Side-chain swaps in a nanobody against a DUF3126 domain-containing protein

The target was a DUF3126 domain-containing protein from Pseudomonadota: MQAQDVGRLQHYLRGVFGNNRLSVKPPAKPTAPVEVYVGEEFLGVLHRDDEEGEISYAFHMVILDEDLPV

The starting nanobody, numbered sequentially like the target, was: EVQLVESGGGVVQPGGSLRLSCAASGFISLILAMYWYRQAAGIERELIASINIFGEIDYVDSVKGRFTISRDNSENTMYLQMNSLRAEDTGLYYCTADIVVKEGGLLKLDEYWGQGTLVTVSS

Here is the predicted structure of the unmutated complex.
Amino acid sequence: MQAQDVGRLQHYLRGVFGNNRLSVKPPAKPTAPVEVYVGEEFLGVLHRDDEEGEISYAFHMVILDEDLPV
Amino acid sequence: EVQLVESGGGVVQPGGSLRLSCAASGFISLILAMYWYRQAAGIERELIASINIFGEIDYVDSVKGRFTISRDNSENTMYLQMNSLRAEDTGLYYCTADIVVKEGGLLKLDEYWGQGTLVTVSS
């Protein structure tokens, strides 16, 4: 299911972030997370939620505490 | 330096049970998904079970109802409980994982493999 929406999610996210280097990589295996990159840098994952017949997508960006400014 | 190490393989009679473990070690930022593959002699590796960071699980049809995958995030360890074992379950069982590590100040996602643990089901 999520692989079918990859292009639509990529287009939407490129618009929201104003960044055409953003890409959404389709899952390669069952239950593999949908990956989001900017260029070659891994940014996070997308998770599709269709509870109660409404579909939404959560973007989980990975941010390590050590990378935050002091 | 990230390593996956399988354990729990052995020899068991048909109908028996084994529990496989896969422990991940090293500097790991996040494990996004973990998988079990098996390889019988003369056959290509087969993905048999998967679990991801959201708790979504999948099995190949031949093991549904007999095998259970689970994950203990506090110890970076995955398990495969194998019940009702059959002769055709004999093979080398590999764990793999999609792991986020930090390299050169950037997050990198890569696929890691263990060396495998042998399961033999014979009378």

All structures and binding effects described here were inferred by computation, and none was measured.

The first candidate carried Phe54His in the binder's CDR2, where the phenylalanine had rested against Val45, His47 and His60 on the target's strands. Its predicted grip was looser than that of the starting design, which remained the template, the best design so far and the basis for the next swap. The histidine hydrogen-bonded to target His60 but lost Val45, and two binder hydrogen bonds to target Thr31 disappeared. The smaller, more polar ring probably covered this patch less well.

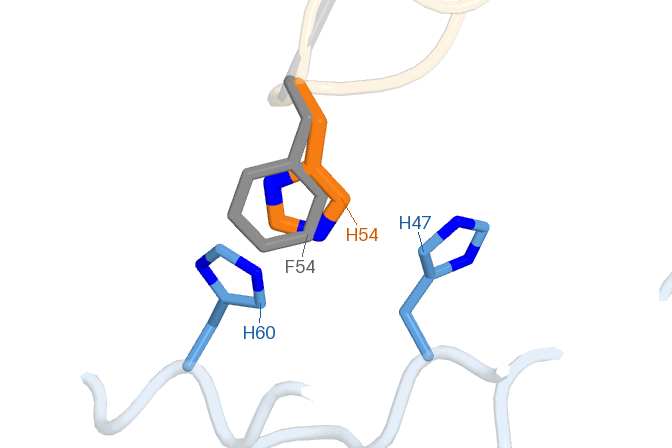
Phe54His near target His47 and His60, with the old binder laid onto the new pose, the old side chain gray, the new one orange and target residues blue. The close-ups each come from a single predicted structure, whose polar contacts are dashed; some don't hold up in repeat predictions, and the text doesn't count them.

Leu32Asp changed a CDR1 leucine that had contacted target Pro33, Phe42 and Val45. Upon this swap, the complex was predicted to form less readily. The aspartate retained Pro33 and hydrogen-bonded to target His47, but gave up Phe42 and Val45. A charged group seemed a poor match for this nonpolar surface.

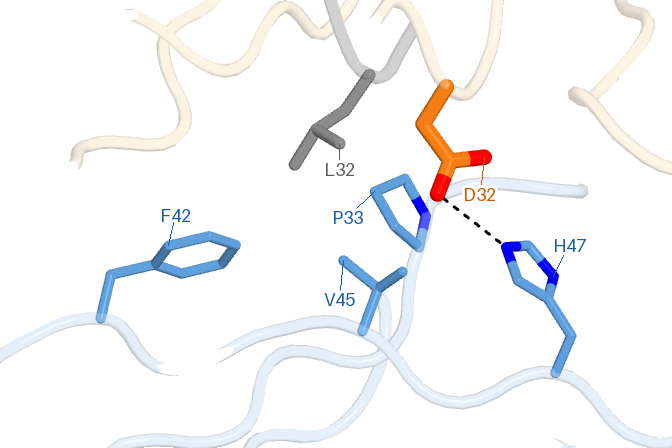
Leu32Asp with target Pro33, Phe42, Val45 and His47.

In CDR3, Leu107Tyr replaced a side chain lying against target Phe42, Val62 and Leu64. The candidate was dropped, as it was computed to bind worse. The tyrosine kept Leu64 and formed hydrogen bonds with target Asp67 and, backbone to backbone, with Phe42. These apparently did not make up for the lost packing against Phe42 and Val62.

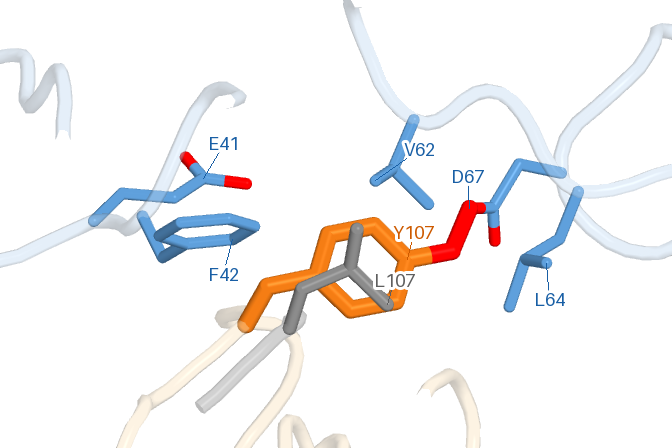
Leu107Tyr with target Glu41, Phe42, Val62, Leu64 and Asp67.

The next candidate combined Ser50Ala and Phe54Tyr in CDR2. The serine had hydrogen-bonded to target Thr31, and the phenylalanine had covered target Val45, His47 and His60. By prediction, this candidate probably bound worse than the template. The alanine only grazed target Pro30 and Thr31, while the tyrosine, like histidine before it, lost Val45 and gained a hydrogen bond to His60. Either swap could have been responsible.

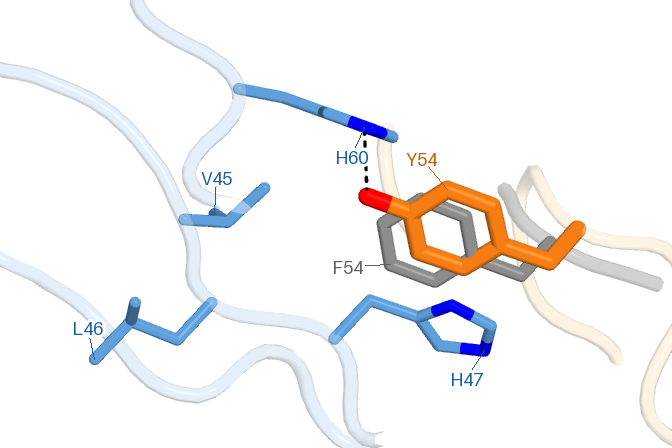
Phe54Tyr with target Val45, Leu46, His47 and His60.

Glu111Asp shortened a CDR3 side chain that had formed a salt bridge with target Lys29. With it in place, modelled binding was about the same as for the template, which was retained. The aspartate made no stable contact with the target, suggesting that the bridge contributed little.

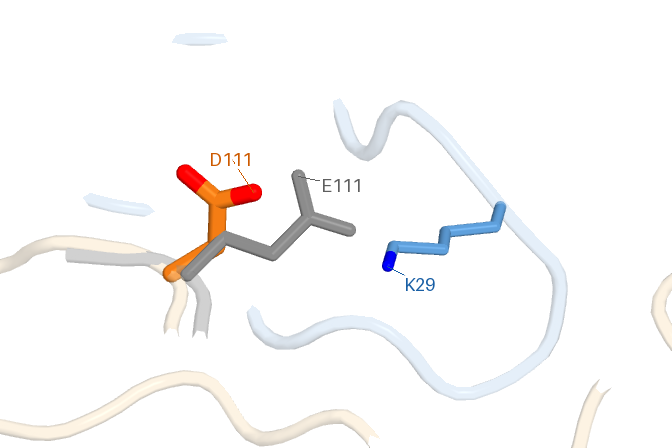
Glu111Asp with target Lys29.

Leu32Gly removed the CDR1 side chain that had met target Pro33, Phe42 and Val45. With glycine present, the binder's hold was expected to loosen greatly. No reliable bound arrangement emerged, so new contacts could not be assigned. Together with the aspartate result, this pointed to a need for nonpolar bulk here, although glycine may also have made the loop more flexible.

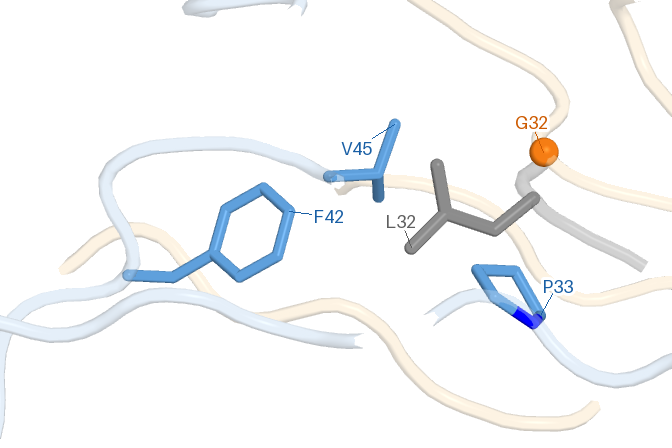
Leu32Gly with target Pro33, Phe42 and Val45.

Ile57Leu altered a CDR2 residue that had only brushed target Thr31. The predicted grip was neither tighter nor looser, and the template stood. Leucine made the same marginal contact, consistent with a conservative change at the edge of the interface.

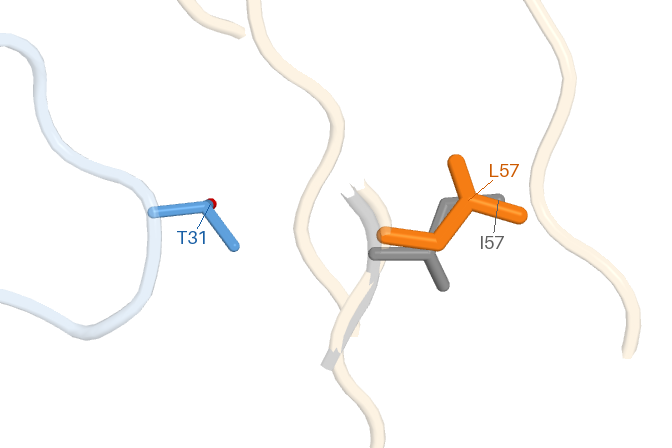
Ile57Leu with target Thr31.

Ser29Val replaced a CDR1 serine that had leaned on target Leu64. Upon this swap, the complex was predicted to form more readily, and the candidate became the template. Valine kept the Leu64 contact, while binder Asn52 gained packing against target Pro33 and binder Asp98 formed a salt bridge with target Lys29. A nonpolar side chain likely suited the leucine better than a hydroxyl had.

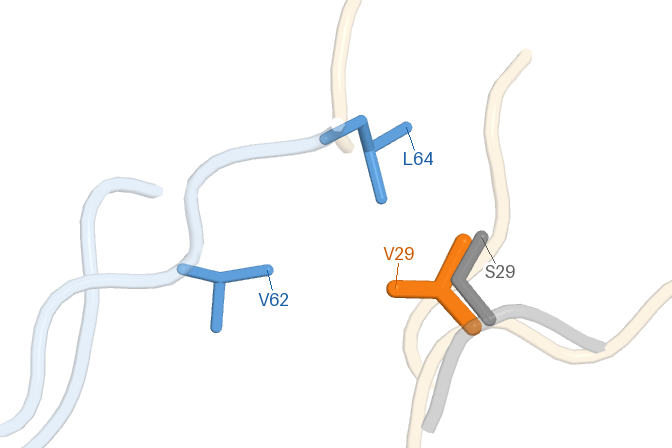
Ser29Val with target Val62 and Leu64.

Tyr35Arg changed a CDR1 tyrosine that had lain against target Lys29. This candidate was discarded, with far worse predicted binding, and it could not be placed on the target with confidence. The swap plausibly removed an aromatic surface for the lysine's hydrocarbon stem while bringing two positive charges together.

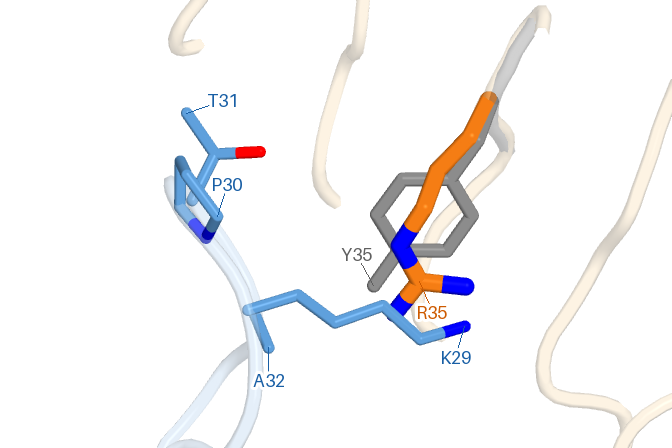
Tyr35Arg, laid onto the earlier design's pose, with target Lys29, Pro30, Thr31 and Ala32.

Ile53Leu and Asp58Trp were made together in CDR2, where the isoleucine had scarcely reached target Pro33 and the aspartate had contacted target Pro30. The computation indicated that the pair probably bound better, and both swaps joined Val29 in the template. The leucine now packed against Pro33 and the tryptophan against Pro30. Binder Glu56 gained contact with target Thr31, while binder Asp98 lost its salt bridge. Fuller nonpolar coverage of the two prolines was a likely explanation, but neither swap could be credited alone.

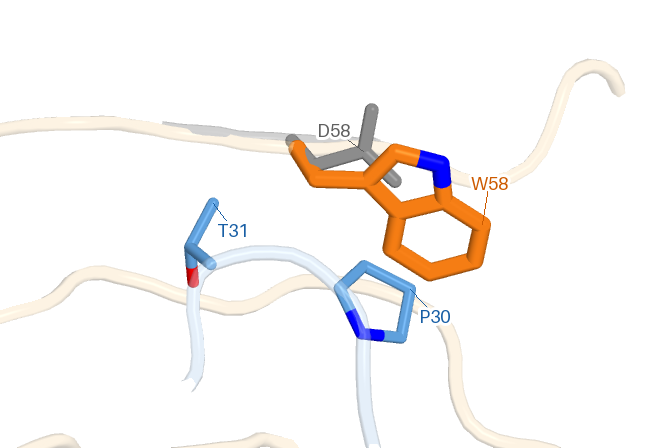
Asp58Trp with target Pro30 and Thr31.

Glu111Asp was then applied to this template, in which the CDR3 glutamate still paired with target Lys29. With the swap in place, predicted binding was essentially unchanged, and glutamate was kept. The shorter side chain again found no steady partner, supporting the inference that this bridge was dispensable.

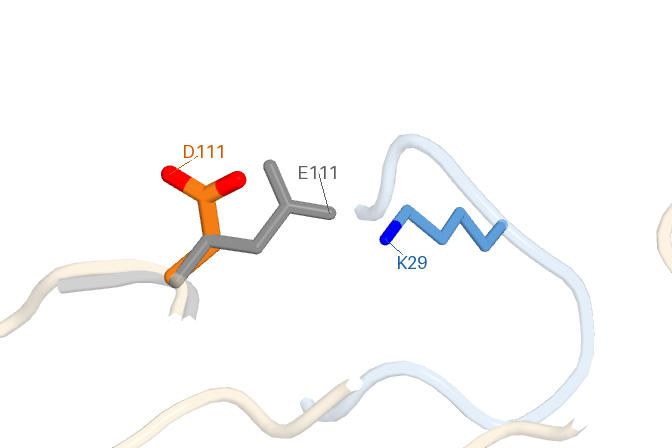
Glu111Asp in the updated template, with target Lys29.

Trp58Tyr exchanged the CDR2 ring resting on target Pro30 for a smaller one. With tyrosine present, the binder's hold was expected to stay about level, so the template kept tryptophan. The tyrosine also lay against Pro30. Binder Asp98 regained its bridge to target Lys29, and binder Glu56 lost contact with target Thr31. Either aromatic ring appeared adequate for the proline.

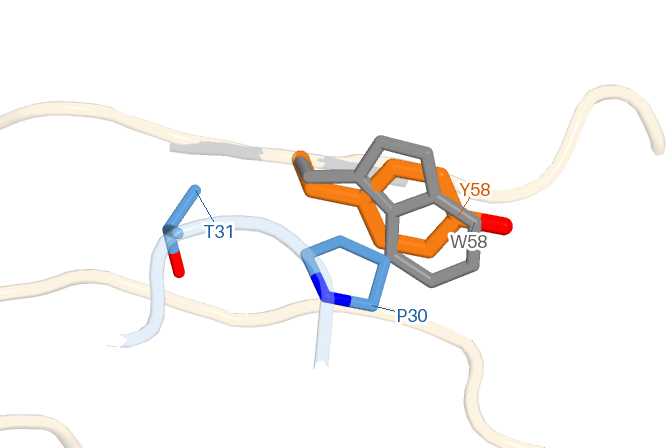
Trp58Tyr with target Pro30 and Thr31.

Another candidate paired Glu56Asp in CDR2 with Lys102Arg in CDR3. The glutamate had touched target Thr31 and hydrogen-bonded to target His47. The lysine had lain along target Leu64 and Glu66, forming salt bridges with Glu66 and Asp67 in a target helix. The predicted grip was looser, and neither swap was kept. Both new residues preserved the old charges and partners, so the contacts did not explain the decline.

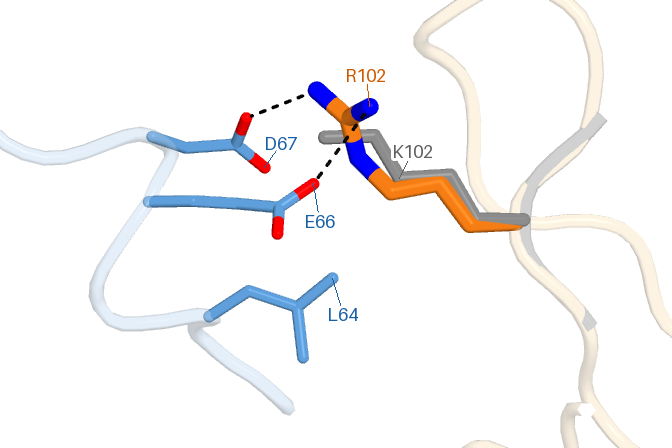
Lys102Arg with target Leu64, Glu66 and Asp67.

Ile51Phe and Asn52Trp enlarged adjacent CDR2 residues. The isoleucine had made only glancing contact with target Thr31, whereas the asparagine had hydrogen-bonded to its backbone and packed against both Thr31 and target Pro33. Upon these swaps, the complex was predicted to form far less readily, and no dependable pose was found. The large rings may have crowded the target loop or distorted CDR2, but their effects were not separated.

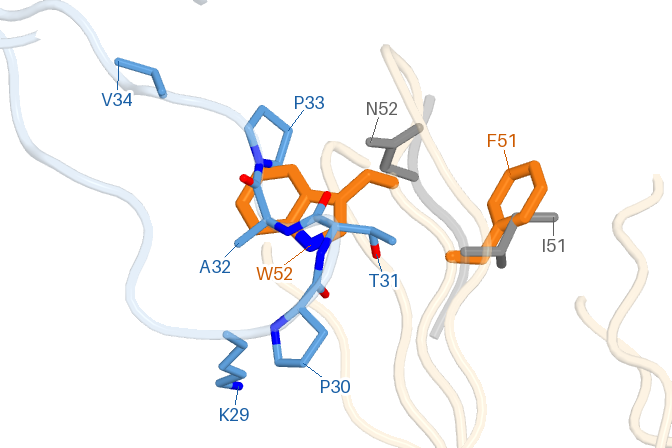
Asn52Trp and Ile51Phe, laid onto the earlier design's pose, with target Lys29 through Val34.

Asn52Val changed only the CDR2 asparagine, with its contacts to target Thr31 and Pro33. The candidate was dropped, its computed binding far worse than the template's. Valine retained Pro33 but lost Thr31, and binder Ser50 lost its hydrogen bond to the backbone of target Pro30. Contacts gained elsewhere, including one between binder Ala33 and target Pro33, did not compensate. The asparagine's amide likely helped seat CDR2 against this loop, a role neither valine nor tryptophan would readily fill.

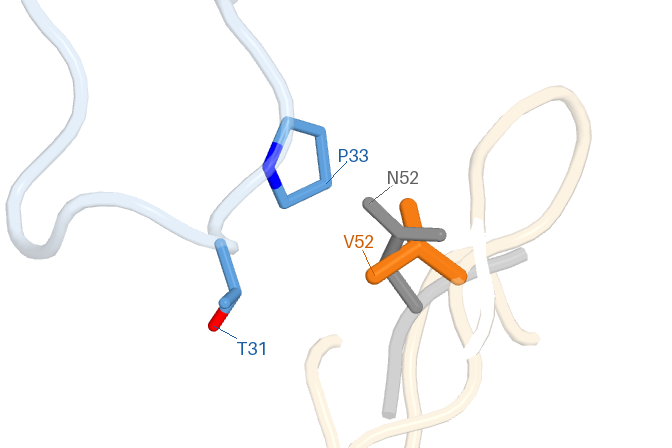
Asn52Val with target Thr31 and Pro33.

Leu109Lys replaced a CDR3 leucine that had contacted Glu35 and Phe42 on the target's strands. By prediction, the candidate probably bound better, and it became the template. The lysine gave up Phe42 but stayed against Glu35 and added a salt bridge to it. Binder Leu32 also reached Glu35, and binder framework residue Tyr37 hydrogen-bonded to target Lys29, while binder Asn52 lost contact with target Pro33. Pairing the target's acid with a positive charge probably outweighed both the lost packing and a new close approach of binder Asp98 to the like-charged Glu35.

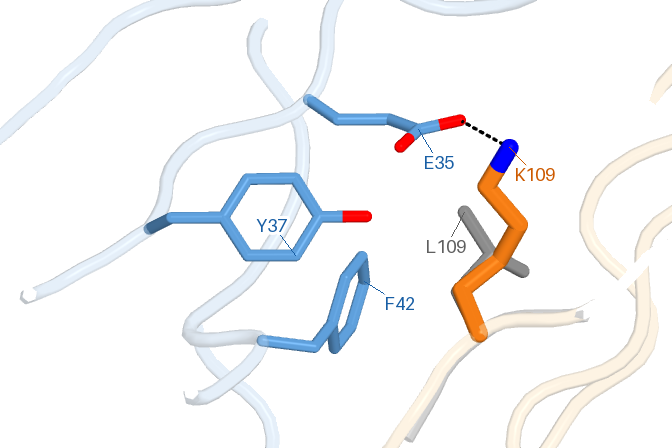
Leu109Lys with the target's Glu35, Tyr37 and Phe42.

The best design overall carried Ser29Val, Ile53Leu, Asp58Trp and Leu109Lys. It had a confidently modelled interface and was predicted to bind far better than the starting nanobody.

Its sequence was: EVQLVESGGGVVQPGGSLRLSCAASGFIVLILAMYWYRQAAGIERELIASINLFGEIWYVDSVKGRFTISRDNSENTMYLQMNSLRAEDTGLYYCTADIVVKEGGLLKKDEYWGQGTLVTVSS

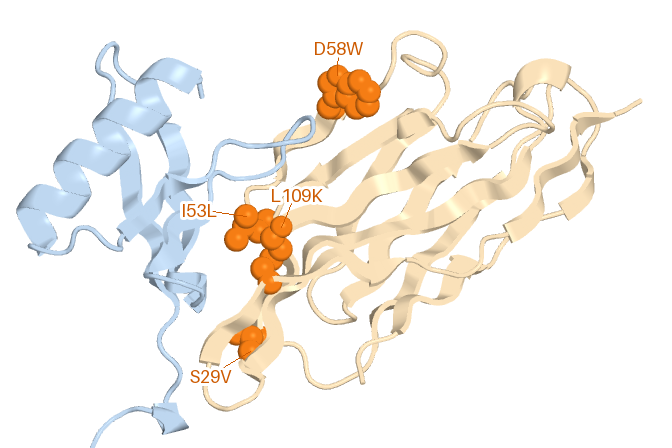
The final complex, with the target pale blue, the binder pale orange and side chains that differ from the start as orange spheres.

Overall, the predictions favored nonpolar side chains against the target's Phe42, Val45, Val62 and Leu64, supplied by binder Val29, Leu32, Phe54 and Leu107. Along the target loop from Lys29 to Pro33, they favored keeping binder Tyr35 and the backbone hydrogen bond made by Asn52, along with Leu53 combined with tryptophan or tyrosine at position 58. Lysine was preferred over leucine at binder position 109, opposite target Glu35. Binder Ser50, Glu56 and Lys102 supplied further polar contacts but were changed only in paired swaps, while positions 57 and 111 tolerated conservative changes. The predictions argued against glycine at binder position 32, arginine at 35 and a nonpolar replacement at 52, and against trading nonpolar packing for a new hydrogen bond at 32, 54 or 107.